Student: A tyrosine sits on a helix in this site, beside a methionine. How does the antibody Fv meet it? The target is a bacterial CpXC domain-containing protein.

Target sequence: MPKILCECDEVIRLHDIPSPNVLMMISDEEYDEFSGLIDAEELYMRMKMIVKCPSCKRLYFFSKGIESPAEIYTFERLRE

Starting Fv: VH: QITLKESGPTLVKPTQTLTLTCTFSGFSLDHWGLYLSWIRQPPGKALEWLASIYVNDDKAYNPSLKSRLTVTKDTSKNQVVLTMTNMDPVDTATYYCARGFKSRISYWGQGTLVTVSS VL: DIQMTQSPSSLSTSVGDRVTITCRASQDTKNGVAWYQQKPGKAPKLLIYDNSKLASGVASRFSGSGSGTDFTFTISSLQPEDVATYFCQQHDGDPITFGQGTKLEIK

Predicted structure:
Amino acid sequence: MPKILCECDEVIRLHDIPSPNVLMMISDEEYDEFSGLIDAEELYMRMKMIVKCPSCKRLYFFSKGIESPAEIYTFERLRE
Amino acid sequence: QITLKESGPTLVKPTQTLTLTCTFSGFSLDHWGLYLSWIRQPPGKALEWLASIYVNDDKAYNPSLKSRLTVTKDTSKNQVVLTMTNMDPVDTATYYCARGFKSRISYWGQGTLVTVSS
Amino acid sequence: DIQMTQSPSSLSTSVGDRVTITCRASQDTKNGVAWYQQKPGKAPKLLIYDNSKLASGVASRFSGSGSGTDFTFTISSLQPEDVATYFCQQHDGDPITFGQGTKLEIK
């Protein structure tokens, strides 16, 4: 069962389907390669995974895939 | 094109260990939502899930068979291997390798019949 | 563990008829139910997933509905090629469980 240990010590479980802790992202350039009707699974497989810690709001961006190190972002503030 | 193919012995004696290999192509186990499952079906009976293996080598086993099952993967060969110990005639079934994504299993191998008899 | 109970175990009906098969889960399923068609000697083929979503390349006469513990699979107008066994399946976390199947025949 996939999981991530956050630096705040929260164990982030990824098993729920859909997962409340997973965001899927596609670049505008990559999205522009599609047209018309598309297969939802094909779209999903092109997207990159971002995991949000429910406790501390850190984002773990797997820009080079799930088995590569993630970029870690901390919540700073809402910008007005 | 996504394909999966089961290989291994078709006849096994009681008490022996069964080893089945799933060779797959057209995808990699490189996304959290993807898994490969072993599922068996005794002749004329319902499907029974045996084991799943996920990215990051996470594994799950049918609780009633857990002590007899081991699943491993070799991503360099696009293979997943099932080992089932102490085979019995009741384990006679068609064994399927299948690719799942989230809650659904869209791609199935053709299956291999394994007969357990003296 | 979530057990899936299908009804009926077999069904015989005429070409053009509406076919309804039900599955009941022993507890609420959050991740939805899938439905499969299996012909003799073949692997199952996915028809419906997430209760009601039609799989790619599947004819529109197949549909699904339901939520919670009660799920329904429907063939709006039975065709000769639809003779098969149909299974429901859930994956609300491991273990994955299947219904016992419904054999569908033509009178």
């Amino acid at each position: 069962m996939p999981k991530i240990l956050c630096e705040c010590d929260e164990v982030i479980r990824l098993h729920d389907i859909p997962s409340p802790n997973v965001l899927m992202m596609i670049s505008d350039e990559e999205y522009d390669e599609f047209s018309g009707l598309i297969d939802a699974e094909e779209l999903y497989m092109r997207m990159k995974m971002i995991v949000k810690c429910p406790s501390c709001k850190r984002l773990y961006f797997f820009s080079k895939g799930i088995e590569s190190p993630a970029e870690i972002y901390t919540f700073e503030r809402l910008r007005e | 094109q996504i394909t999966l193919k089961e290989s291994g012995p078709t006849l096994v004696k009681p008490t022996q260990t069964l080893t089945l290999t799933c060779t797959f192509s057209g995808f990699s186990l490189d996304h959290w939502g993807l898994y490969l499952s072993w599922i068996r079906q005794p002749p004329g009976k319902a499907l029974e899930w045996l084991a799943s293996i996920y990215v990051n080598d996470d594994k799950a086993y049918n609780p009633s068979l857990k002590s007899r099952l081991t699943v491993t993967k070799d991503t360099s060969k696009n293979q997943v291997v099932l080992t089932m110990t102490n085979m019995d005639p009741v384990d006679t079934a068609t064994y399927y390798c299948a690719r799942g994504f989230k809650s659904r299993i869209s791609y199935w191998g053709q299956g291999t019949l394994v007969t357990v008899s003296s | 563990d979530i057990q899936m109970t299908q009804s009926p175990s077999s069904l015989s009906t005429s070409v053009g008829d509406r076919v309804t098969i039900t599955c009941r889960a022993s507890q609420d399923t959050k991740n939805g139910v899938a439905w499969y068609q299996q012909k003799p000697g073949k692997a199952p083929k996915l028809l419906i997933y997430d209760n009601s979503k039609l799989a790619s390349g599947v004819a529109s006469r197949f549909s699904g509905s339901g939520s919670g513990t009660d799920f329904t699979f429907t063939i709006s107008s039975l065709q000769p090629e639809d003779v098969a066994t149909y299974f429901c399946q859930q994956h609300d976390g491991d273990p994955i469980t299947f219904g016992q199947g419904t054999k569908l025949e033509i009178k």

Tutor: That is target Tyr44, contacted by heavy-chain His31, Trp32, Phe101 and Lys102. Nearby, heavy-chain Arg99 and Arg104 form salt bridges with target Glu41. Numbering runs sequentially along each chain, without an antibody scheme. All structures here are modelled, and the effects on binding are predicted from them rather than measured.

Student: What happens with heavy-chain valine 55 to tyrosine, arginine 99 to lysine and arginine 104 to phenylalanine, plus light-chain glycine 93 to arginine?

Tutor: The modelled interaction gets much weaker. No reliable pose emerges, so the new contacts are unknown. Both replaced arginines pair with target Glu41, and phenylalanine cannot supply that charge, which may contribute.

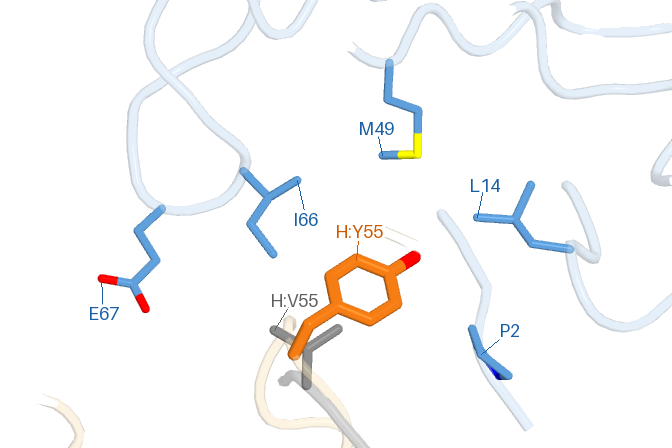
Heavy-chain valine 55 to tyrosine near target Ile66 and Glu67, with the old side chain gray, the new one orange and target residues blue. Each close-up shows one of several predicted models, with close polar atoms joined by dashes; the text goes by what most predictions agree on, which may be fewer bonds.

Student: And heavy-chain valine 55 to alanine, aspartate 58 to histidine, phenylalanine 101 to isoleucine and serine 106 to aspartate?

Tutor: A predicted loss, with the placement uncertain. Heavy-chain Phe101 normally rests against target Glu41, Tyr44 and Met45. Isoleucine may cover them less well, and the new aspartate could repel Glu41.

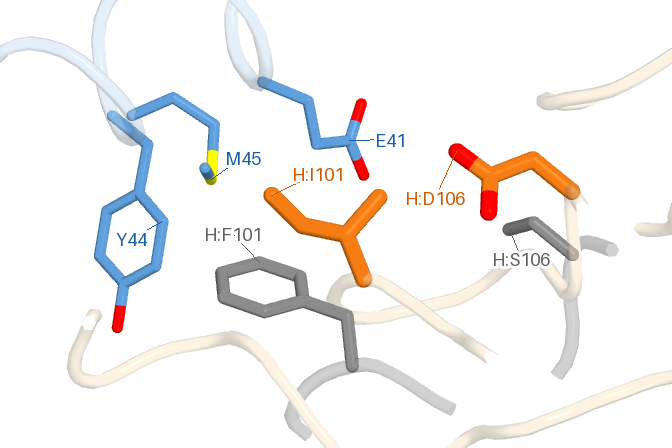
Heavy-chain phenylalanine 101 to isoleucine and serine 106 to aspartate, with target Glu41, Tyr44 and Met45.

Student: How about heavy-chain valine 55 to isoleucine and phenylalanine 101 to glutamate?

Tutor: The modelled interface deteriorates sharply, leaving no dependable pose. Isoleucine only slightly enlarges the side chain facing target Ile66 and Glu67, so I suspect the acid replacing a ring beside target Glu41.

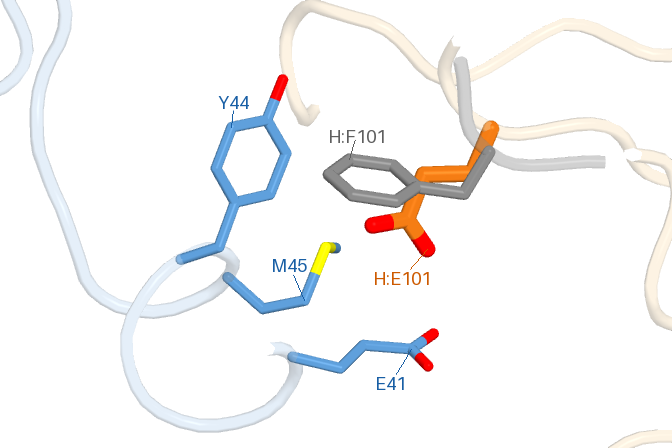
Heavy-chain phenylalanine 101 to glutamate, with target Glu41, Tyr44 and Met45.

Student: What of heavy-chain valine 55 to isoleucine, asparagine 56 to aspartate and lysine 102 to glutamate?

Tutor: A large predicted loss. The original lysine lies against target Ile17 and Tyr44, while the variant cannot be placed reliably. Two added acids plausibly suit this already acidic site poorly.

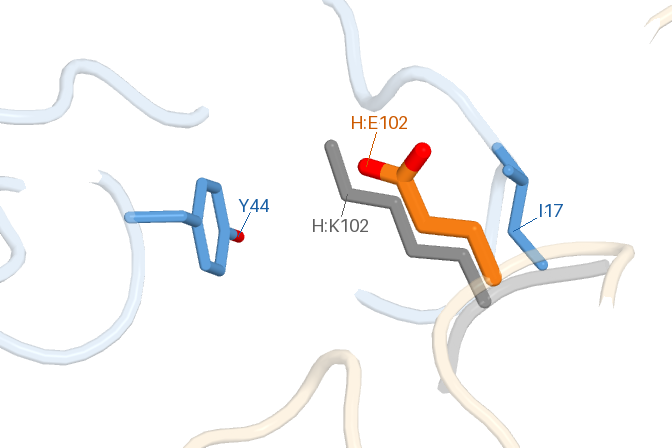
Heavy-chain lysine 102 to glutamate, with target Ile17 and Tyr44.

Student: Suppose we take heavy-chain histidine 31 to isoleucine, arginine 99 to tyrosine and phenylalanine 101 to asparagine, with light-chain glycine 93 to threonine.

Tutor: That is predicted to be very harmful. The new arrangement is unclear, but the heavy-chain edits remove a salt-bridge partner of target Glu41 and two rings touching target Tyr44 and Met45, probably loosening the hold on the helix.

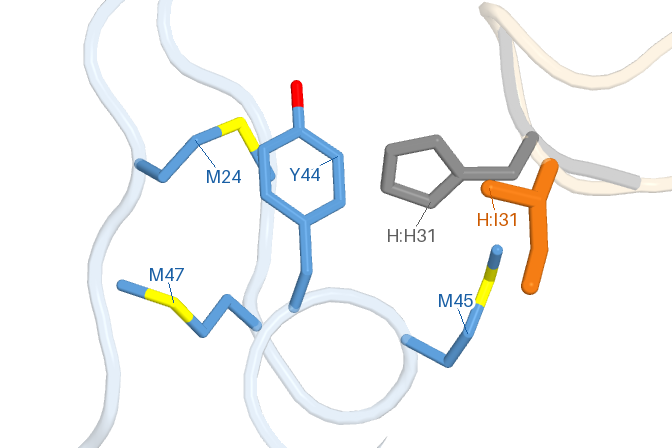
Heavy-chain histidine 31 to isoleucine, laid onto the earlier design's pose, with target Tyr44 and Met45.

Student: What about heavy-chain tryptophan 32 to phenylalanine and lysine 102 to arginine, with light-chain glycine 93 to asparagine?

Tutor: The modelled interaction gets stronger, and this variant replaces the start as the current lead. Heavy-chain Phe32 keeps target Val22 and Met49 and adds Ile66, but gives up tryptophan's packing and hydrogen bond with Tyr44. Heavy-chain Arg102 now hydrogen-bonds to that tyrosine while preserving lysine's packing. Light-chain Asn93 hydrogen-bonds to target His15, which glycine only grazes. Any of these edits could contribute.

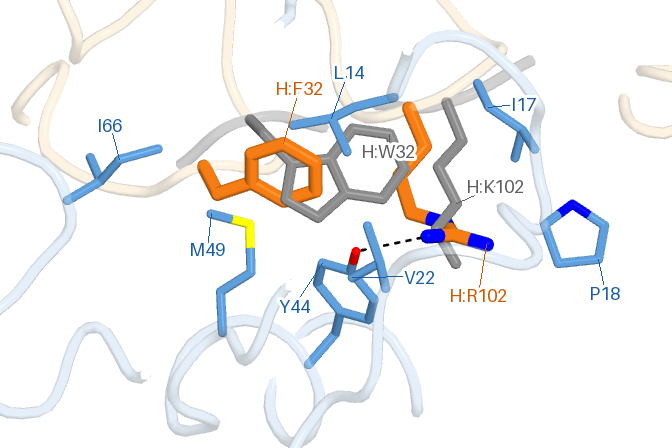
Heavy-chain tryptophan 32 to phenylalanine and lysine 102 to arginine, with target Ile17, Val22, Tyr44 and Met49.

Student: And heavy-chain histidine 31 to tyrosine, glycine 33 to valine and phenylalanine 101 to leucine, plus light-chain aspartate 94 to tyrosine?

Tutor: A predicted loss against the current lead. Leucine retains the helix contacts, and new packing appears elsewhere. However, heavy-chain Tyr31 lacks histidine's contacts with target Tyr44, and heavy-chain Arg102 loses its hydrogen bond there. Those losses may outweigh the added packing.

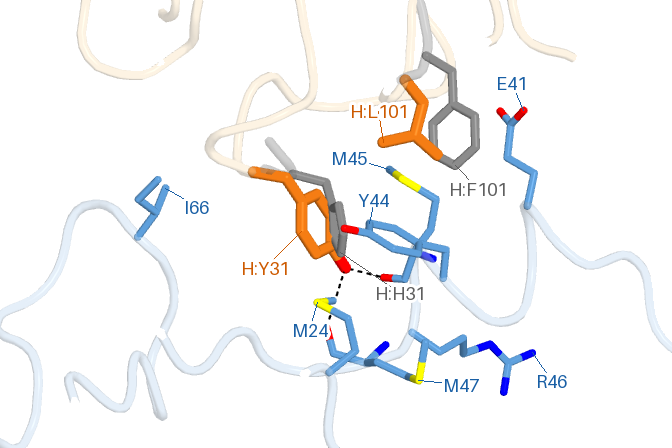
Heavy-chain histidine 31 to tyrosine and phenylalanine 101 to leucine, with target Glu41, Tyr44 and Met45.

Student: What do light-chain asparagine 31 to tryptophan and aspartate 92 to valine do?

Tutor: They are predicted to be harmless but no real help, so neither is kept. Tryptophan still touches target Ile17 but loses asparagine's hydrogen bonds to the target backbone at His15 and Ile17. Valine removes a negative charge near target Asp16, and the effects may cancel.

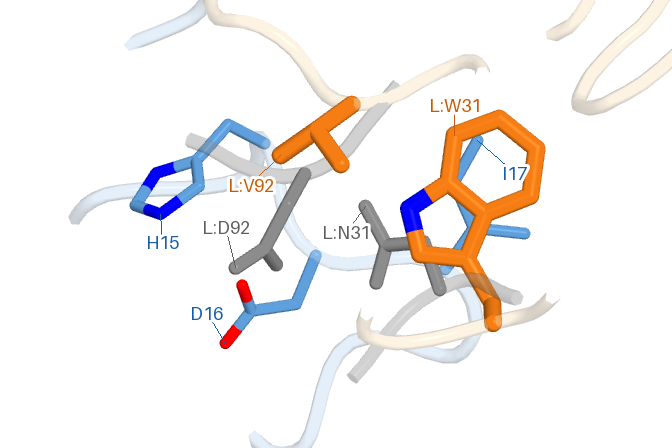
Light-chain asparagine 31 to tryptophan and aspartate 92 to valine, with target His15, Asp16 and Ile17.

Student: How do heavy-chain leucine 34 to tyrosine, phenylalanine 101 to methionine and serine 103 to tyrosine fare?

Tutor: The modelled interface deteriorates greatly, with no trustworthy pose. The original leucine and serine already touch target Met45 and Ile17 respectively, so tyrosines might crowd them.

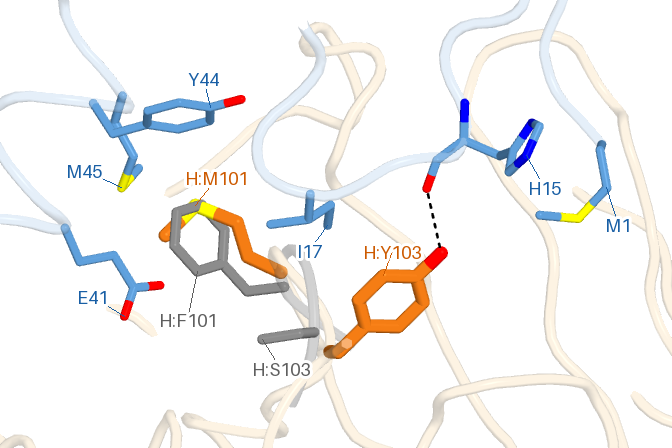
Heavy-chain phenylalanine 101 to methionine and serine 103 to tyrosine, with target Ile17, Tyr44 and Met45.

Student: Consider heavy-chain phenylalanine 101 to tyrosine, arginine 102 to proline and serine 103 to lysine, with light-chain aspartate 92 to alanine.

Tutor: The predicted loss is large, and the geometry unresolved. Proline cannot reproduce arginine's hydrogen bond to target Tyr44 and may distort the binder's loop.

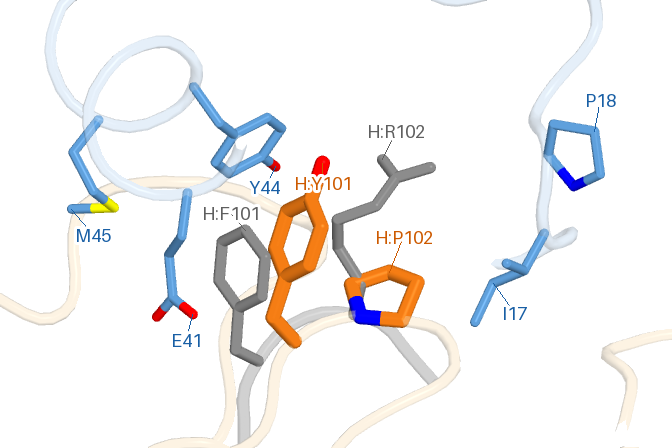
Heavy-chain phenylalanine 101 to tyrosine and arginine 102 to proline, with target Ile17, Glu41 and Tyr44.

Student: And heavy-chain lysine 59 to valine with arginine 102 to leucine?

Tutor: The modelled interaction gets weaker. Heavy-chain position 59 makes no lasting target contact either way, which points toward the leucine. It touches target Tyr44 but loses the hydrogen bond and the contact with target Ile17. Heavy-chain Arg104 also loses its salt bridge.

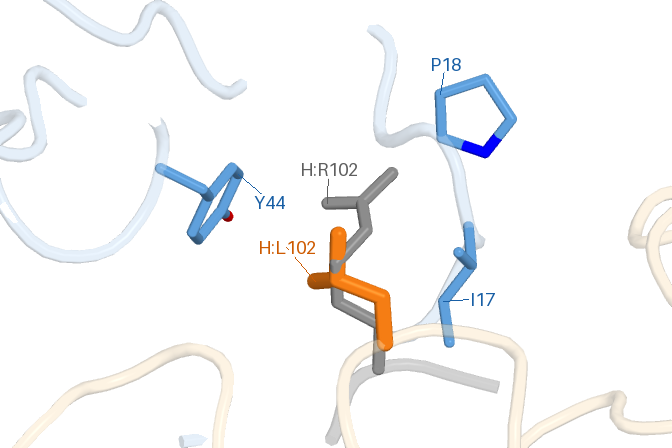
Heavy-chain arginine 102 to leucine, with target Ile17, Pro18 and Tyr44.

Student: What about heavy-chain phenylalanine 32 to serine and phenylalanine 101 to tyrosine, plus light-chain lysine 30 to arginine?

Tutor: Together they are predicted to be harmful. The small, polar serine loses target Val22, probably underfilling a hydrophobic patch. Tyrosine keeps the helix contacts, though heavy-chain Arg104 loses its bridge to target Glu41. The new arginine pairs with target Asp16 but approaches the like-charged target Arg13.

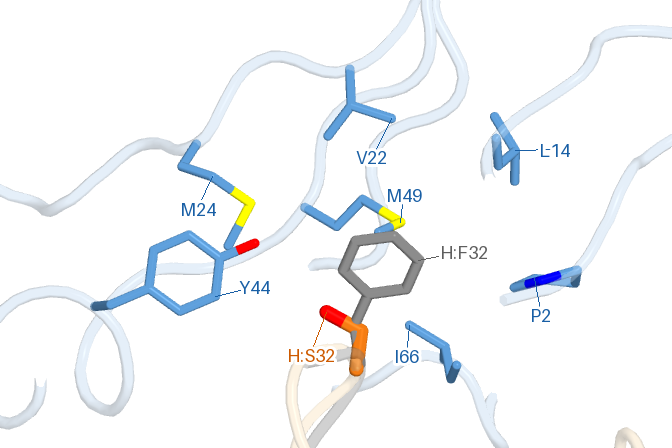
Heavy-chain phenylalanine 32 to serine, with target Val22, Met49 and Ile66.

Student: Suppose the edits are heavy-chain glycine 33 to tyrosine, arginine 102 to tyrosine and serine 103 to methionine, with light-chain asparagine 93 to glutamate.

Tutor: The modelled interaction gets far weaker. The edits replace hydrogen-bond partners of target Tyr44 and His15, but without a credible pose the cause stays open.

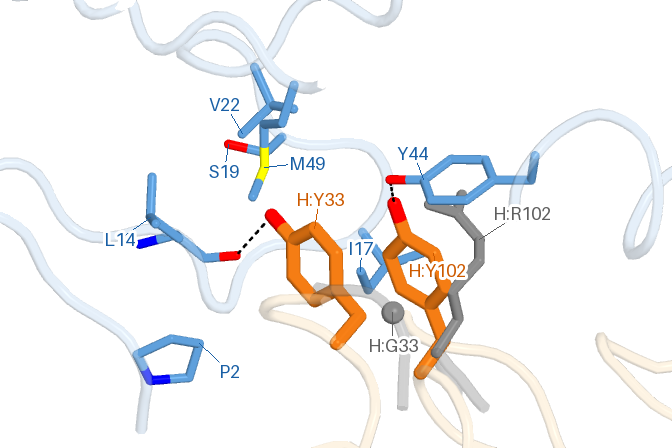
Heavy-chain arginine 102 to tyrosine and glycine 33 to tyrosine, with target Leu14, Ile17 and Tyr44.

Student: How about heavy-chain glycine 33 to arginine and leucine 34 to isoleucine?

Tutor: A predicted gain, and both edits enter the current lead. Where glycine hardly reaches target Tyr44, arginine lies against it and hydrogen-bonds to it, also bonding to the target backbone at Leu14 and Asp16. Its length and multiple donors link helix and loop, the likeliest explanation since isoleucine simply preserves contact with target Met45. Elsewhere, heavy-chain Asp58 regains target Met1, while heavy-chain His31 loses hydrogen bonds to the target backbone.

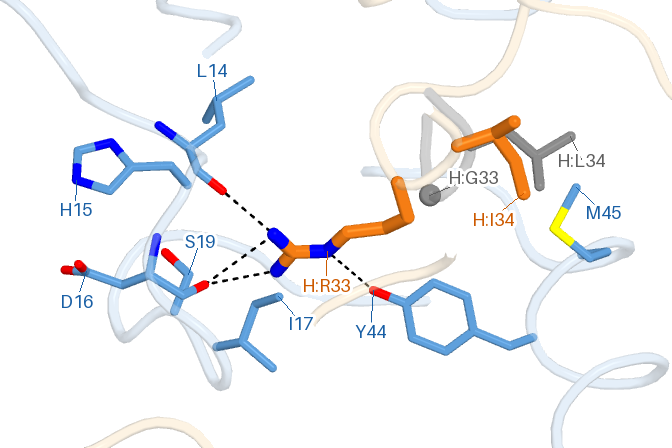
Heavy-chain glycine 33 to arginine and leucine 34 to isoleucine, with target Leu14, Asp16, Tyr44 and Met45.

Student: And heavy-chain phenylalanine 32 to tyrosine, aspartate 58 to methionine and arginine 102 to methionine, with light-chain asparagine 93 to leucine?

Tutor: The modelled interface deteriorates badly. Tyrosine adds a hydrogen bond to target Tyr44, but the nonpolar replacements forfeit those to target Met1, Tyr44 and His15. Packing apparently does not compensate.

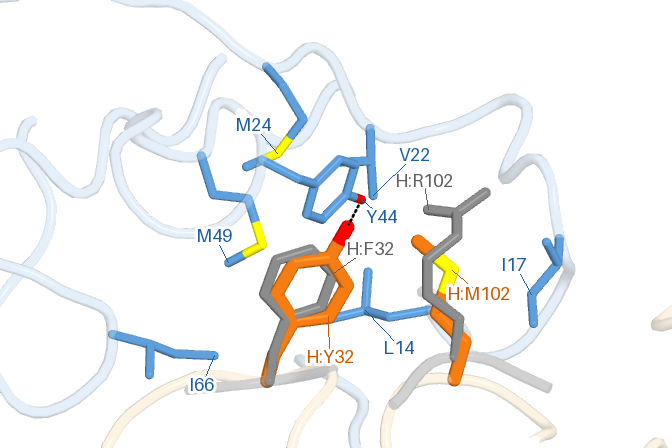
Heavy-chain phenylalanine 32 to tyrosine and arginine 102 to methionine, with target Ile17, Met24, Tyr44 and Met49.

Student: What follows from heavy-chain tyrosine 54 to phenylalanine, asparagine 56 to glutamate and alanine 60 to aspartate, plus light-chain histidine 91 to aspartate?

Tutor: The set is predicted to be helpful, and all four join the current lead. Heavy-chain Phe54 extends its packing from target Met1 to Pro2, and heavy-chain Asp60 gains a hydrogen bond to the Met1 backbone. Heavy-chain Glu56 and light-chain Asp91 only brush the target. Heavy-chain Phe32 also picks up target Leu14, and heavy-chain Arg33 the backbone of target His15. A closer fit around the target's amino terminus may explain the gain.

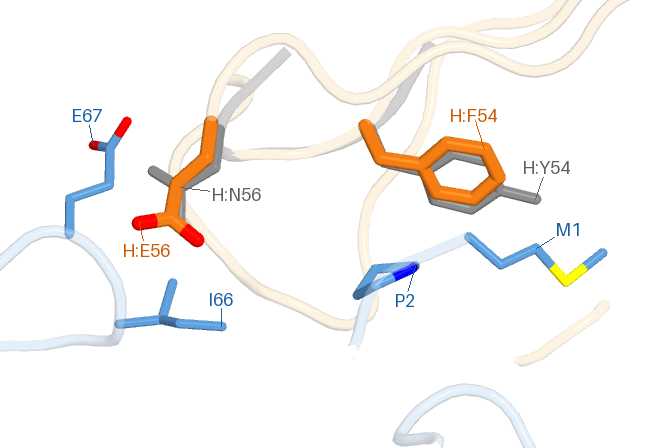
Heavy-chain tyrosine 54 to phenylalanine and asparagine 56 to glutamate, with target Met1, Pro2, Ile66 and Glu67.

Student: What of heavy-chain phenylalanine 32 to tryptophan, arginine 33 to alanine and aspartate 60 to alanine?

Tutor: A large predicted loss. The alanines give up hydrogen bonds to target Tyr44 and to the target backbone at Met1, Leu14, His15 and Asp16, suggesting those bonds matter. Tryptophan also trades target Leu14 and Val22 for Tyr44 and Ile66, so it may share the blame.

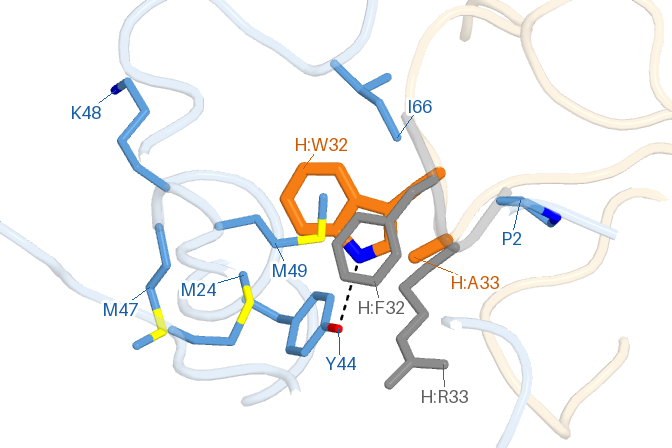
Heavy-chain phenylalanine 32 to tryptophan and arginine 33 to alanine, with target Met24, Tyr44 and Met49.

Student: And heavy-chain phenylalanine 54 to leucine and arginine 102 to glutamine, with light-chain asparagine 31 to tyrosine?

Tutor: The modelled interaction gets much weaker. Leucine lets go of target Met1 and Pro2, and glutamine keeps target Ile17 but loses Tyr44, perhaps because both are shorter. The new tyrosine's hydrogen bond to target Asp16 and a restored salt bridge from heavy-chain Arg104 seem insufficient to compensate.

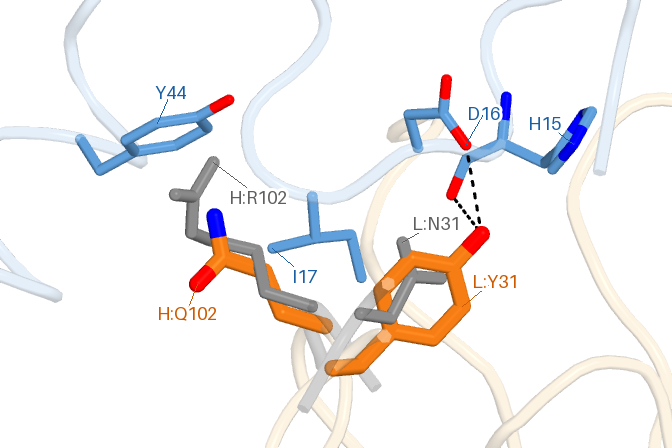
Light-chain asparagine 31 to tyrosine and heavy-chain arginine 102 to glutamine, with target His15, Asp16, Ile17 and Tyr44.

Student: Which design comes out best overall?

Tutor: The current lead, a large predicted gain over the start, with a confidently modelled interface. It carries heavy-chain Phe32, Arg33, Ile34, Phe54, Glu56, Asp60 and Arg102, and light-chain Asp91 and Asn93.

Final Fv: VH: QITLKESGPTLVKPTQTLTLTCTFSGFSLDHFRIYLSWIRQPPGKALEWLASIFVEDDKDYNPSLKSRLTVTKDTSKNQVVLTMTNMDPVDTATYYCARGFRSRISYWGQGTLVTVSS VL: DIQMTQSPSSLSTSVGDRVTITCRASQDTKNGVAWYQQKPGKAPKLLIYDNSKLASGVASRFSGSGSGTDFTFTISSLQPEDVATYFCQQDDNDPITFGQGTKLEIK

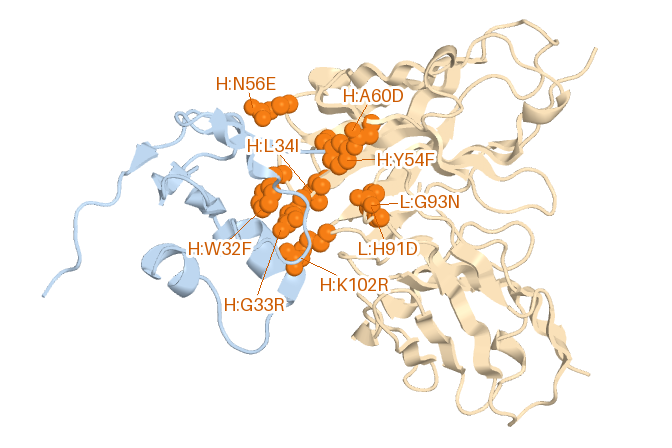
The whole final complex, target pale blue and binder pale orange, with side chains that differ from the start as orange spheres.

Student: So what does this target want from a binder?

Tutor: The edits come in groups, so individual preferences are inferences. The predictions favor surrounding target Tyr44 with heavy-chain Arg33 and Arg102, long donors that also reach the target loop around Ile17. They favor keeping heavy-chain His31 and Phe101 against the helix, an aliphatic residue at heavy-chain 34 on target Met45, and heavy-chain Arg99 paired with target Glu41.

Heavy-chain Phe32 suits the hydrophobic patch of target Leu14, Val22, Met24 and Met49. At the target's amino terminus, heavy-chain Phe54 and Val55 provide packing, while heavy-chain Asp58 and Asp60 hydrogen-bond to the backbone. Light-chain Lys30 and Asn31 supply polar partners for target His15 through Ile17.

The predictions disfavor acids at heavy-chain 101 and 102, and every variant replacing heavy-chain Phe101 or Arg102 fares worse. They also generally disfavor trading the hydrogen bonds around target Tyr44 for hydrophobic bulk.